# Mutational analysis of a nanobody against a Bifidobacterium acetyltransferase

The surface covered by the starting nanobody comprised a strand near the target's N terminus, a neighboring helix and the hydrophobic side chains beside them. The target was a GCN5-related N-acetyl transferase from Bifidobacterium, possibly a single domain of it. All structures were predicted, and all binding outcomes were computed from them rather than measured.

Target sequence: MAVHLLAFDGNRAVATCRFYADPDHSDQPGRYVIARLAVLPDAQGRGIGSQLLADAERRIAHSGGTIAAVHSENDHYKFYERRGYQLTDELYDDGRHGWLIKALI

Starting nanobody: QVQLVESGGGLVQAGGSLRLSCAVSGRTFSDLAFGWFRQAPGKEREFVAGIEWTGFIRYVADSAKGRFTISRDNAKNSVYLQMDSLKPEDTALYYCAAARRGSYYALYLAGDYDYWGQGTQVTVSS

Folding the sequences together gives this model.
């Protein structure tokens, strides 16, 4: 089951993501995926994306999660790396996208 | 002590809309986060939507995404659930719940909520 997060500016939803327990890595208990992080173009550049990512991480940790995982295109690896994610060896399409993970508490 | 009173439930045809309200008293409203949960007969209580104290971040279950919107009105000490495009499987007793402010709780888990209302029935006919 996924939980959808929405960030609001007033009454307008301007960003979203979702998270769920990772069914494909059962050998890593406590691993959750954070997916589909998106910020509306006119709301970008205000730190909303990083705030929503951090909130998802806190909710996962509170639920007993220990690992957050994201699947990212390589032009966004630095965004996640600045926020404590590490690129794994799970790379696809000649490294154009892959998995990054972050240990939570 | 916090009191939560739900209202706005009723009978509605599939495809219709309802707005549930939750009147809150007994503690400073701005110190609370809120959630809506529902329970159908023979099923476990399930998360529907949640809203933190500022309203900046809101949470919604997969089953409600795009159809239900949680909101809060600090002036009226009230929490709302706008329910659009209702389906028969939305038939349930709907509960408002509240949690005290904290940095480490998940608004989608029933166990994180300190206070609960008595519920309001929503029935969606096919």
């Amino acid at each position: 089951m996924a939980v959808h997060l929405l960030a609001f500016d007033g009454n307008r939803a301007v960003a979203t993501c979702r998270f769920y327990a990772d069914p494909d890595h059962s050998d890593q208990p406590g691993r959750y995926v954070i997916a589909r992080l998106a910020v509306l173009p006119d709301a970008q550049g205000r730190g909303i994306g990083s705030q929503l990512l951090a909130d998802a991480e806190r909710r996962i940790a509170h639920s007993g999660g220990t690992i957050a995982a994201v699947h990212s295109e390589n032009d966004h690896y630095k965004f996640y790396e600045r926020r404590g994610y590490q690129l794994t060896d799970e790379l696809y399409d000649d490294g154009r996208h892959g998995w990054l993970i972050k240990a939570l508490i | 002590q916090v009191q939560l009173v739900e209202s706005g439930g009723g009978l509605v045809q599939a495809g219709g809309s309802l707005r549930l309200s939750c009147a809150v008293s007994g503690r400073t409203f701005s110190d609370l986060a809120f959630g809506w949960f529902r329970q159908a007969p023979g099923k476990e209580r399930e998360f529907v939507a949640g809203i933190e104290w500022t309203g900046f971040i809101r949470y919604v279950a997969d089953s409600a995404k795009g159809r239900f919107t949680i909101s809060r009105d600090n002036a009226k000490n009230s929490v709302y659930l706008q329910m659009d495009s209702l389906k028969p499987e939305d038939t349930a007793l709907y509960y408002c719940a509240a949690a005290r402010r904290g940095s480490y709780y998940a608004l989608y888990l029933a166990g994180d909520y300190d206070y609960w209302g008595q519920g309001t029935q929503v029935t969606v006919s096919s």

CDR2 and the adjoining framework paired backbone to backbone with target H4, L6 and F8, while CDR3 met the helix at target R59, H62 and S63. Numbering is sequential along each chain, not by an antibody scheme. Each mutant was made from, and compared with, the best design so far, termed the incumbent.

## 1. E52K and L107F

The binder bearing E52K and L107F was predicted to fall far short of the incumbent. No reliable pose emerged. In CDR2, E52 had grazed target R59, whereas L107 in CDR3 had lacked a stable contact. A lysine near that arginine may have been repelled, but the mutations were not separated.

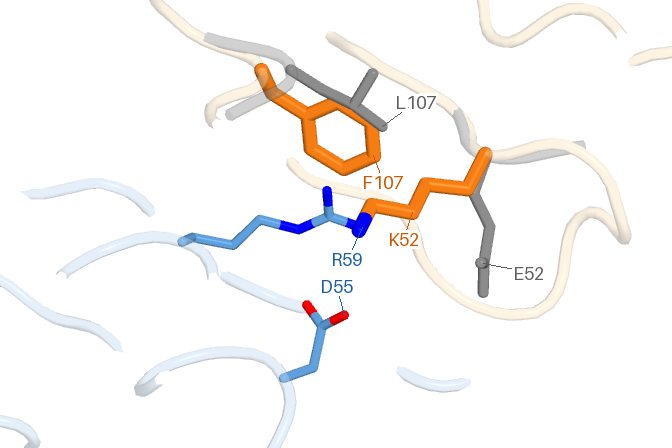
E52K and L107F laid onto the earlier pose near target D55 and R59, with old side chains gray, new ones orange and target residues blue. Dashes in these pictures mark polar contacts in a single prediction; the text follows the consensus of the predictions, so the two can differ.

## 2. A106N

Owing to A106N, the modelled complex weakened. In CDR3, A106 had rested against target H62. The asparagine instead lay against target R59 and hydrogen-bonded to its backbone and to target S63, while binder D112 lost its bond to H62. The new bonds apparently did not compensate for fitting a larger polar group against the helix.

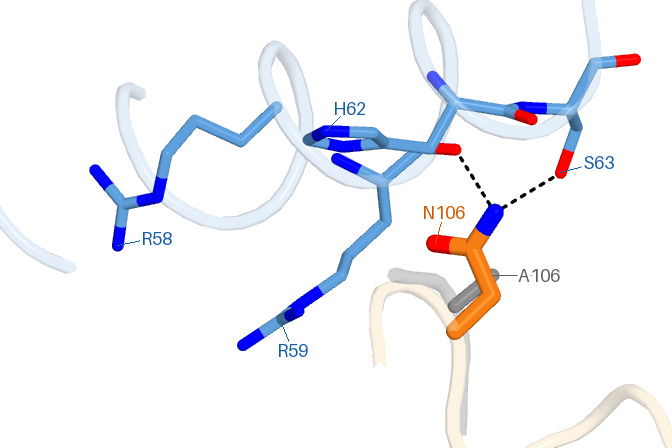
A106N with target R58, R59, H62 and S63.

## 3. Y108L

The predicted effect of Y108L was to strengthen binding, and this mutant became the incumbent. Leucine kept this CDR3 position against target V3 and F19 but gave up tyrosine's hydrogen bond to target S63. Binder A106 gained a backbone bond to target R59, while binder Y59, Y105 and D112 lost hydrogen bonds. A compact hydrocarbon probably suited the nonpolar patch better and let the loop resettle.

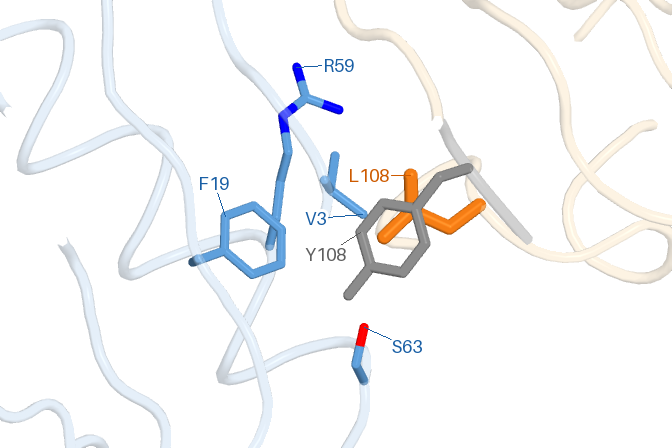
Y108L with target V3, F19, R59 and S63.

## 4. Y105N and A106L

Computationally, the binder carrying Y105N and A106L in CDR3 bound less favorably than the incumbent. Y105 had only brushed target H62, and the asparagine gained a backbone hydrogen bond to target R59. L106 retained alanine's contacts with R59 and H62. These contacts did not explain the decline, although extra bulk at 106 was a possible cause.

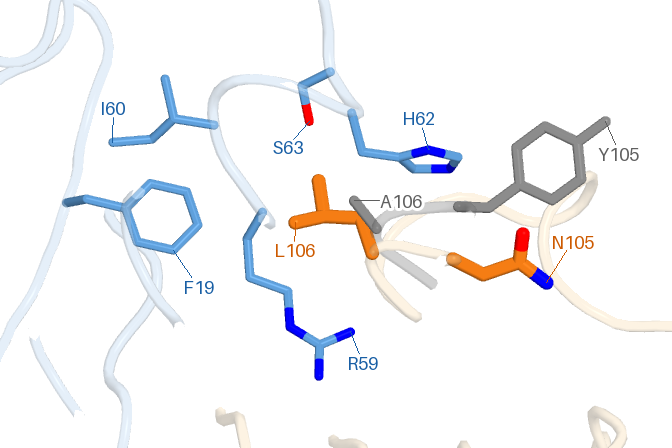
Y105N and A106L with target R59, H62 and S63.

## 5. F56V and Y105H

The mutant bearing F56V and Y105H underperformed the incumbent in the predictions. In CDR2, valine preserved the backbone pairing with target F8 but lost the ring's packing against target A7 and Q51. Binder I57 also lost contact with target D55. H105 remained as peripheral as tyrosine, so the missing ring at 56 was the likelier cause.

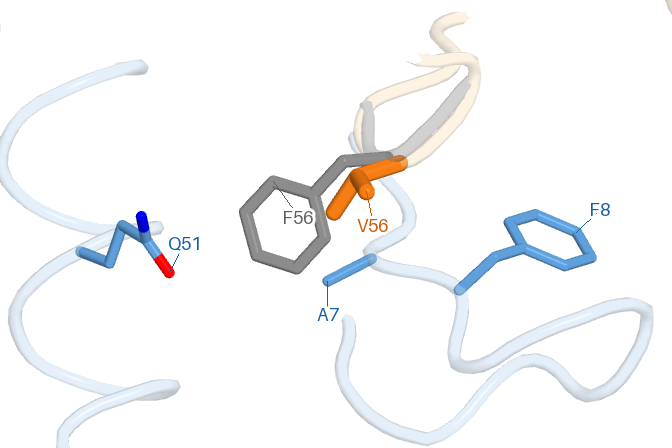
F56V with target A7, F8 and Q51.

## 6. Y59F and Y104V

With Y59F and Y104V, the modelled complex strengthened, and both mutations were carried forward. F59 in CDR2 still lay against target L5 and R59, and V104 in CDR3 kept the backbone bond to target H62. Framework V60 gained packing against target H4. The Y59 hydroxyl had already lost its bonding partners and may have been dispensable, but neither mutation could be credited alone.

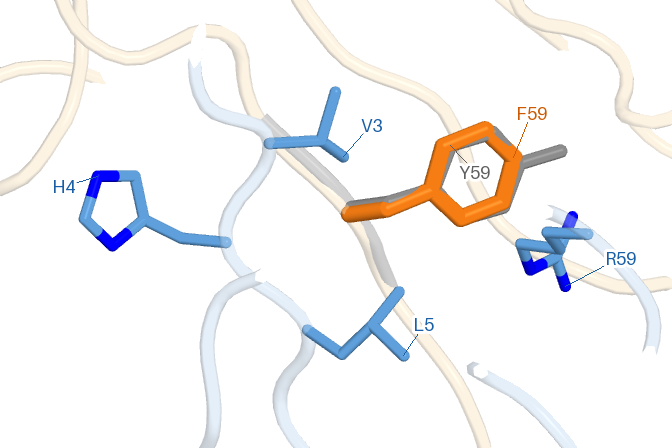
Y59F with target V3, H4, L5 and R59.

## 7. L107F and L108R

The computed effect of L107F and L108R was to weaken binding greatly. The mutant could not be placed with confidence. L107 had only skimmed target R59, whereas L108 had covered target V3 and F19. Burying arginine's charge there would probably be costly, although F107 may also have contributed.

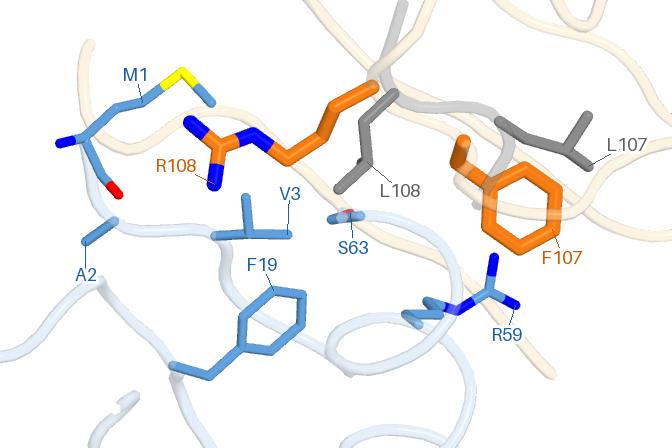
L107F and L108R laid onto the earlier pose near target V3, F19 and R59.

## 8. A106S

Computationally, the binder carrying A106S bound comparably to the incumbent, which was retained. Serine kept alanine's packing and backbone bond at target R59 and also touched target H62. Its small size presumably allowed it to fit.

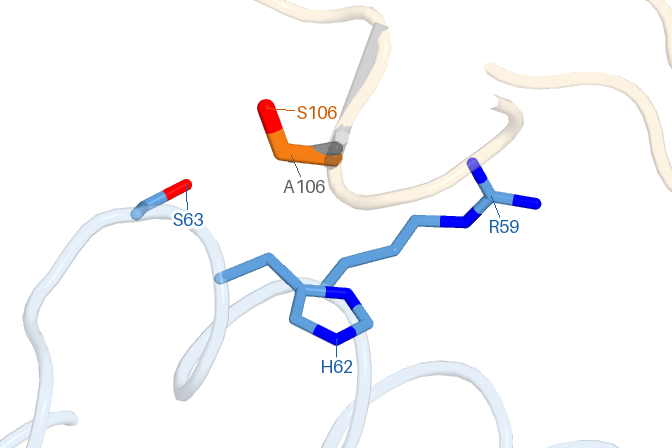
A106S with target R59, H62 and S63.

## 9. F56L and A106Q

The binder bearing F56L and A106Q was predicted to perform far below the incumbent. It had no dependable pose. The mutations removed the ring against target A7 and Q51 and lengthened a side chain beside target R59. Either could have disturbed the fit.

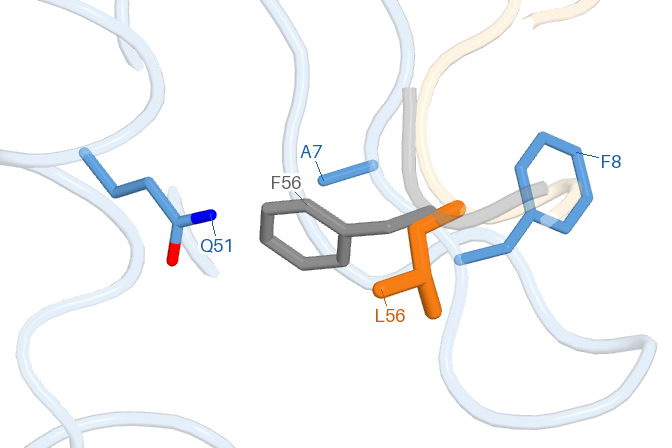
F56L with target A7, F8 and Q51.

## 10. I57V and R58E

Following I57V and R58E in CDR2, the predicted complex weakened sharply. Its pose became uncertain. Binder I57 had contacted target A7 and D55, and binder R58 had lain against target F8 while pairing with the backbone of target L6. Trimming one side chain and reversing its neighbor's charge may have undermined the strand pairing.

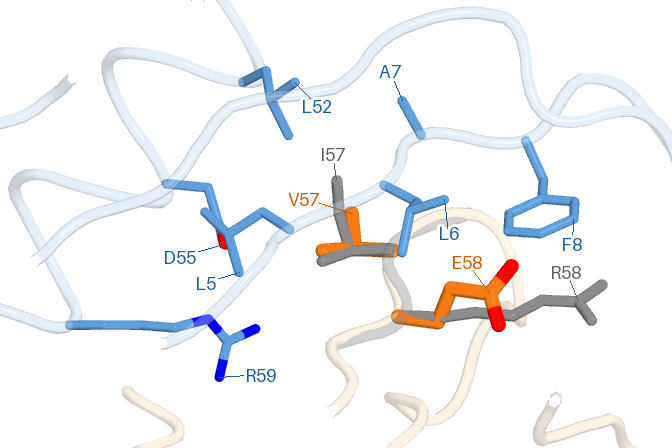
I57V and R58E laid onto the earlier pose near target L6, A7, F8 and D55.

## 11. Y105N and L109Y

What Y105N and L109Y did to modelled binding was strengthen it, and both entered the incumbent. In CDR3, L109 had held no consistent contact, whereas tyrosine both lay against and hydrogen-bonded to target S63. N105 only grazed target R58 and H62. Binder D62 and A106 gained packing against target H4 and H62, respectively. The tyrosine's reach and hydroxyl offered a plausible explanation, though it was not tested alone.

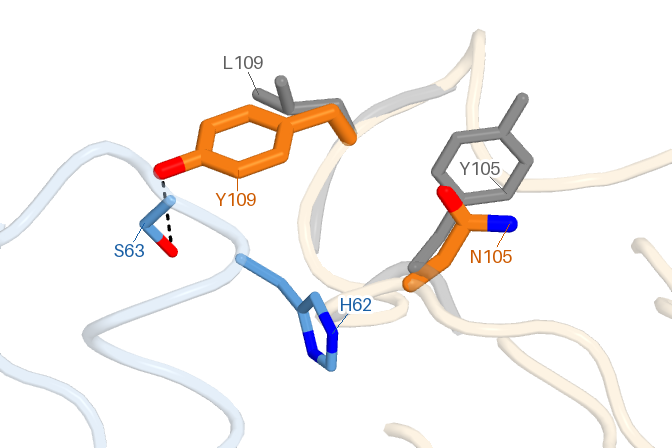
Y105N and L109Y with target H62 and S63.

## 12. L108K

Computationally, the binder carrying L108K bound far less favorably than the incumbent. No credible pose was obtained. This single mutation replaced the leucine on target V3 and F19 with a charged residue, supporting the inference that the patch needed a nonpolar partner.

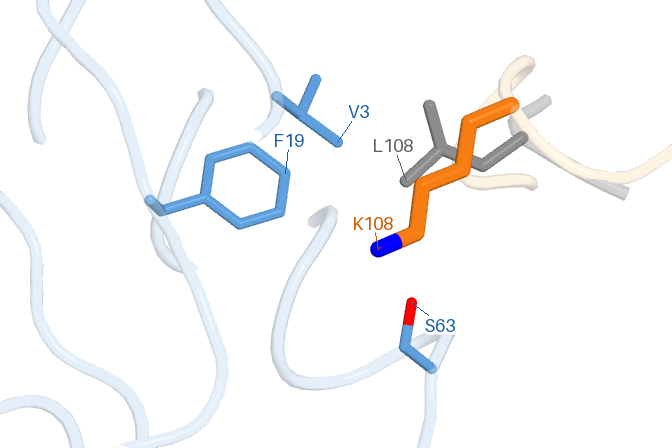
L108K with target V3, F19 and S63.

## 13. L107M and L108I

The mutant bearing L107M and L108I was predicted to trail the incumbent by a wide margin. Methionine, like leucine, scarcely reached target R59. I108 kept contact with target V3 but lost target F19. Shape therefore seemed to matter at 108 as well as hydrophobicity, although an effect of M107 was not excluded.

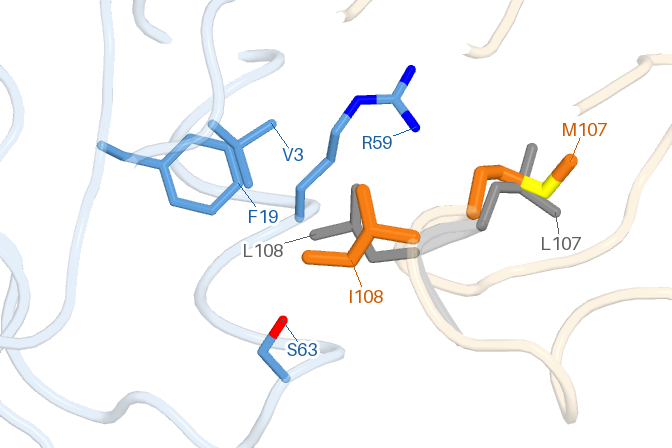
L107M and L108I with target V3, F19 and R59.

## 14. I57W and A106K

Owing to I57W and A106K, the modelled complex weakened greatly. Tryptophan spread beyond target A7 and D55 to target L5, L6, Q51 and L52. K106 brought a positive charge close to target R58, which lost a salt bridge with binder E52. Binder F56 also lost contact with target Q51. Repulsion, crowding or both may have outweighed the wider contact.

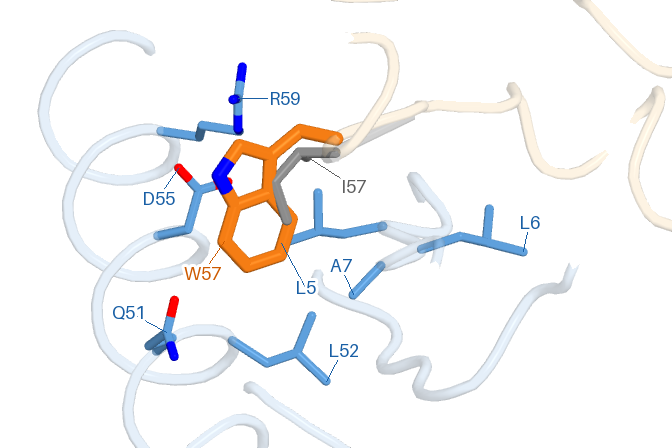
I57W with target L5, L6, A7, Q51, L52 and D55.

## 15. E52D and A106S

The predicted effect of E52D and A106S was to leave binding about as it was, and neither was kept. E52 had formed salt bridges with target R58 and R59 while lying near the like-charged target D55. The shorter aspartate made no lasting contact, and S106 kept target R59 but lost target H62. The salt bridges thus appeared dispensable, perhaps because repulsion from D55 had offset them.

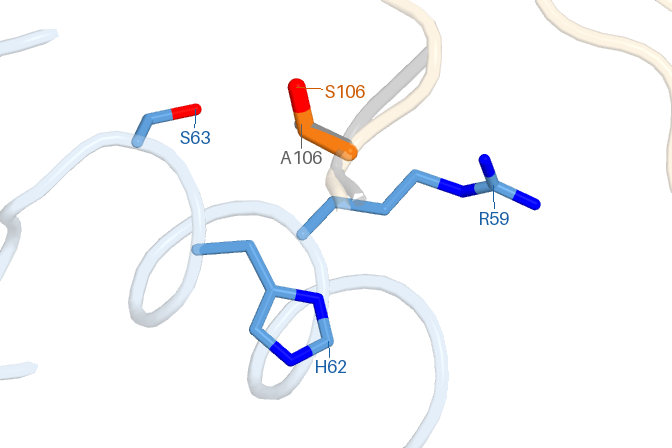
A106S with target R59, H62 and S63.

## 16. G55F

Computationally, the binder carrying G55F bound less well than the incumbent. Both residues made only glancing contact with target F8, so the contacts did not account for the loss. This part of CDR2 may have needed glycine's backbone freedom.

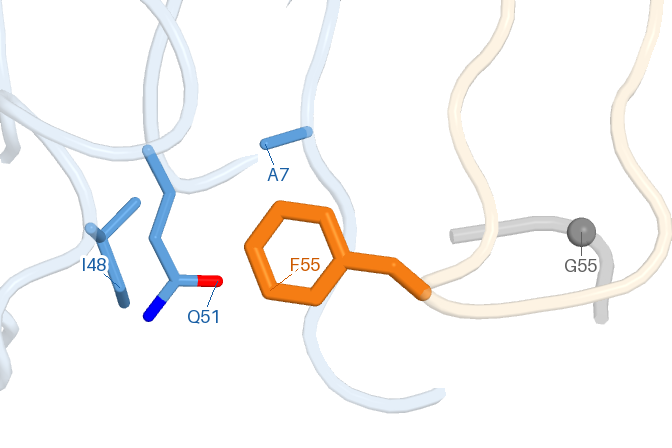
G55F near target A7, I48 and Q51, with the old binder laid onto the new pose.

## 17. A106S

The binder bearing A106S alone was predicted to perform like the incumbent, which again stood. Serine retained the contacts with target R59 and lost packing against target H62, while binder N105 gained a backbone bond to H62. A small residue evidently sufficed here, with or without a hydroxyl.

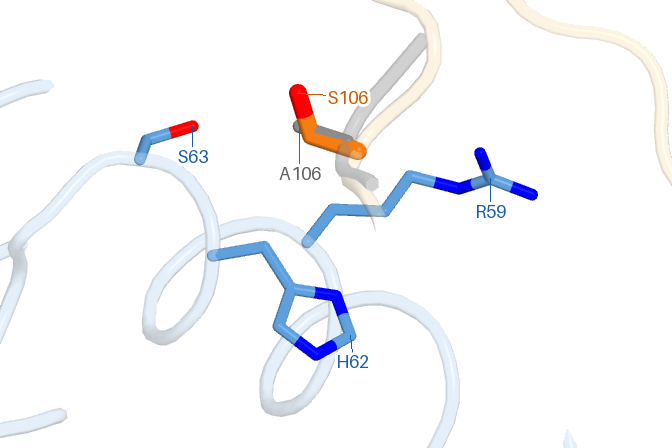
A106S with target R59, H62 and S63.

## 18. F59Y and A106V

With F59Y and A106V, the computed complex weakened markedly. The restored tyrosine kept its packing on target L5 and R59 and added a hydrogen bond to R59. V106 kept the backbone bond to that arginine but no longer packed against it. A branched side chain may have fitted the helix poorly, though the hydroxyl at 59 could have shared responsibility.

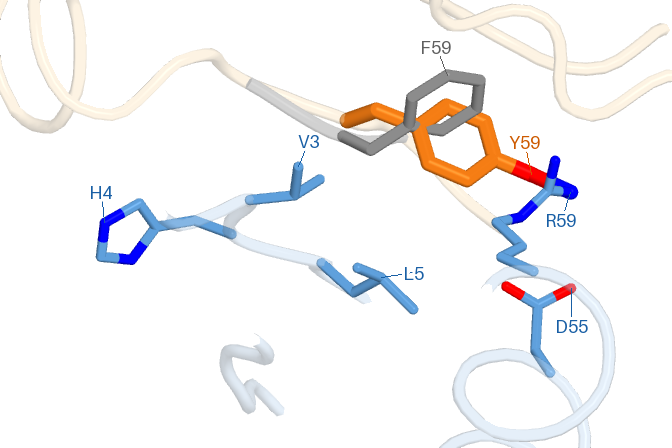
F59Y with target L5, D55 and R59.

## 19. F56Y and A106E

What F56Y and A106E did to predicted binding was weaken it greatly. Y56 kept its contacts with target A7 and F8 but exchanged packing on target Q51 for a hydrogen bond. E106 lost packing on target R59 and formed no salt bridge, while binder E52 lost its bridge to target R58. Replacing close packing with polar groups may have been costly at either site.

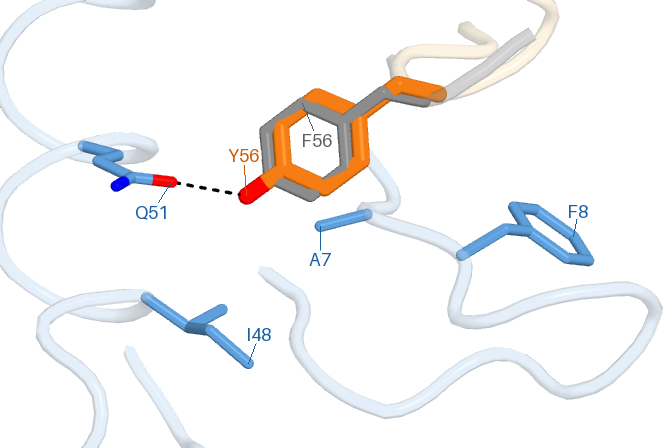
F56Y with target A7, F8, I48 and Q51.

## Final design and interface preferences

The best design was mutant 11, which carried Y59F, Y104V, Y105N, Y108L and L109Y. It was predicted to bind far better than the starting nanobody, with a confidently modelled interface.

Final sequence: QVQLVESGGGLVQAGGSLRLSCAVSGRTFSDLAFGWFRQAPGKEREFVAGIEWTGFIRFVADSAKGRFTISRDNAKNSVYLQMDSLKPEDTALYYCAAARRGSVNALLYAGDYDYWGQGTQVTVSS

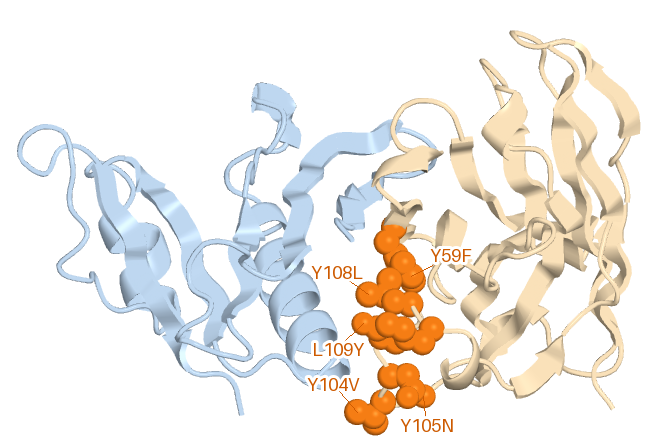
The final complex, with the target pale blue, the binder pale orange and side chains differing from the start as orange spheres.

Along the target strand, the predictions favored backbone pairing by binder F56, R58, V60 and D62. Around that pairing, they favored phenylalanine at 56 against target A7 and Q51, isoleucine at 57, phenylalanine at 59 against target L5 and R59, and glycine at 55. In CDR3, they favored leucine at 108 on target V3 and F19, alanine or serine at 106 beside target R59, and tyrosine at 109 on target S63, accompanied by V104 and N105. The preferences at 55, 106 and 108 were supported by single mutations, whereas the others rested on paired ones.

The predictions disfavored charge at binder position 108, residues larger than serine at 106 and, less certainly, positive charge facing the helix arginines. Added hydrogen bonds or wider contact did not by themselves improve predicted binding, which appeared to depend more on side chains of the right size and shape.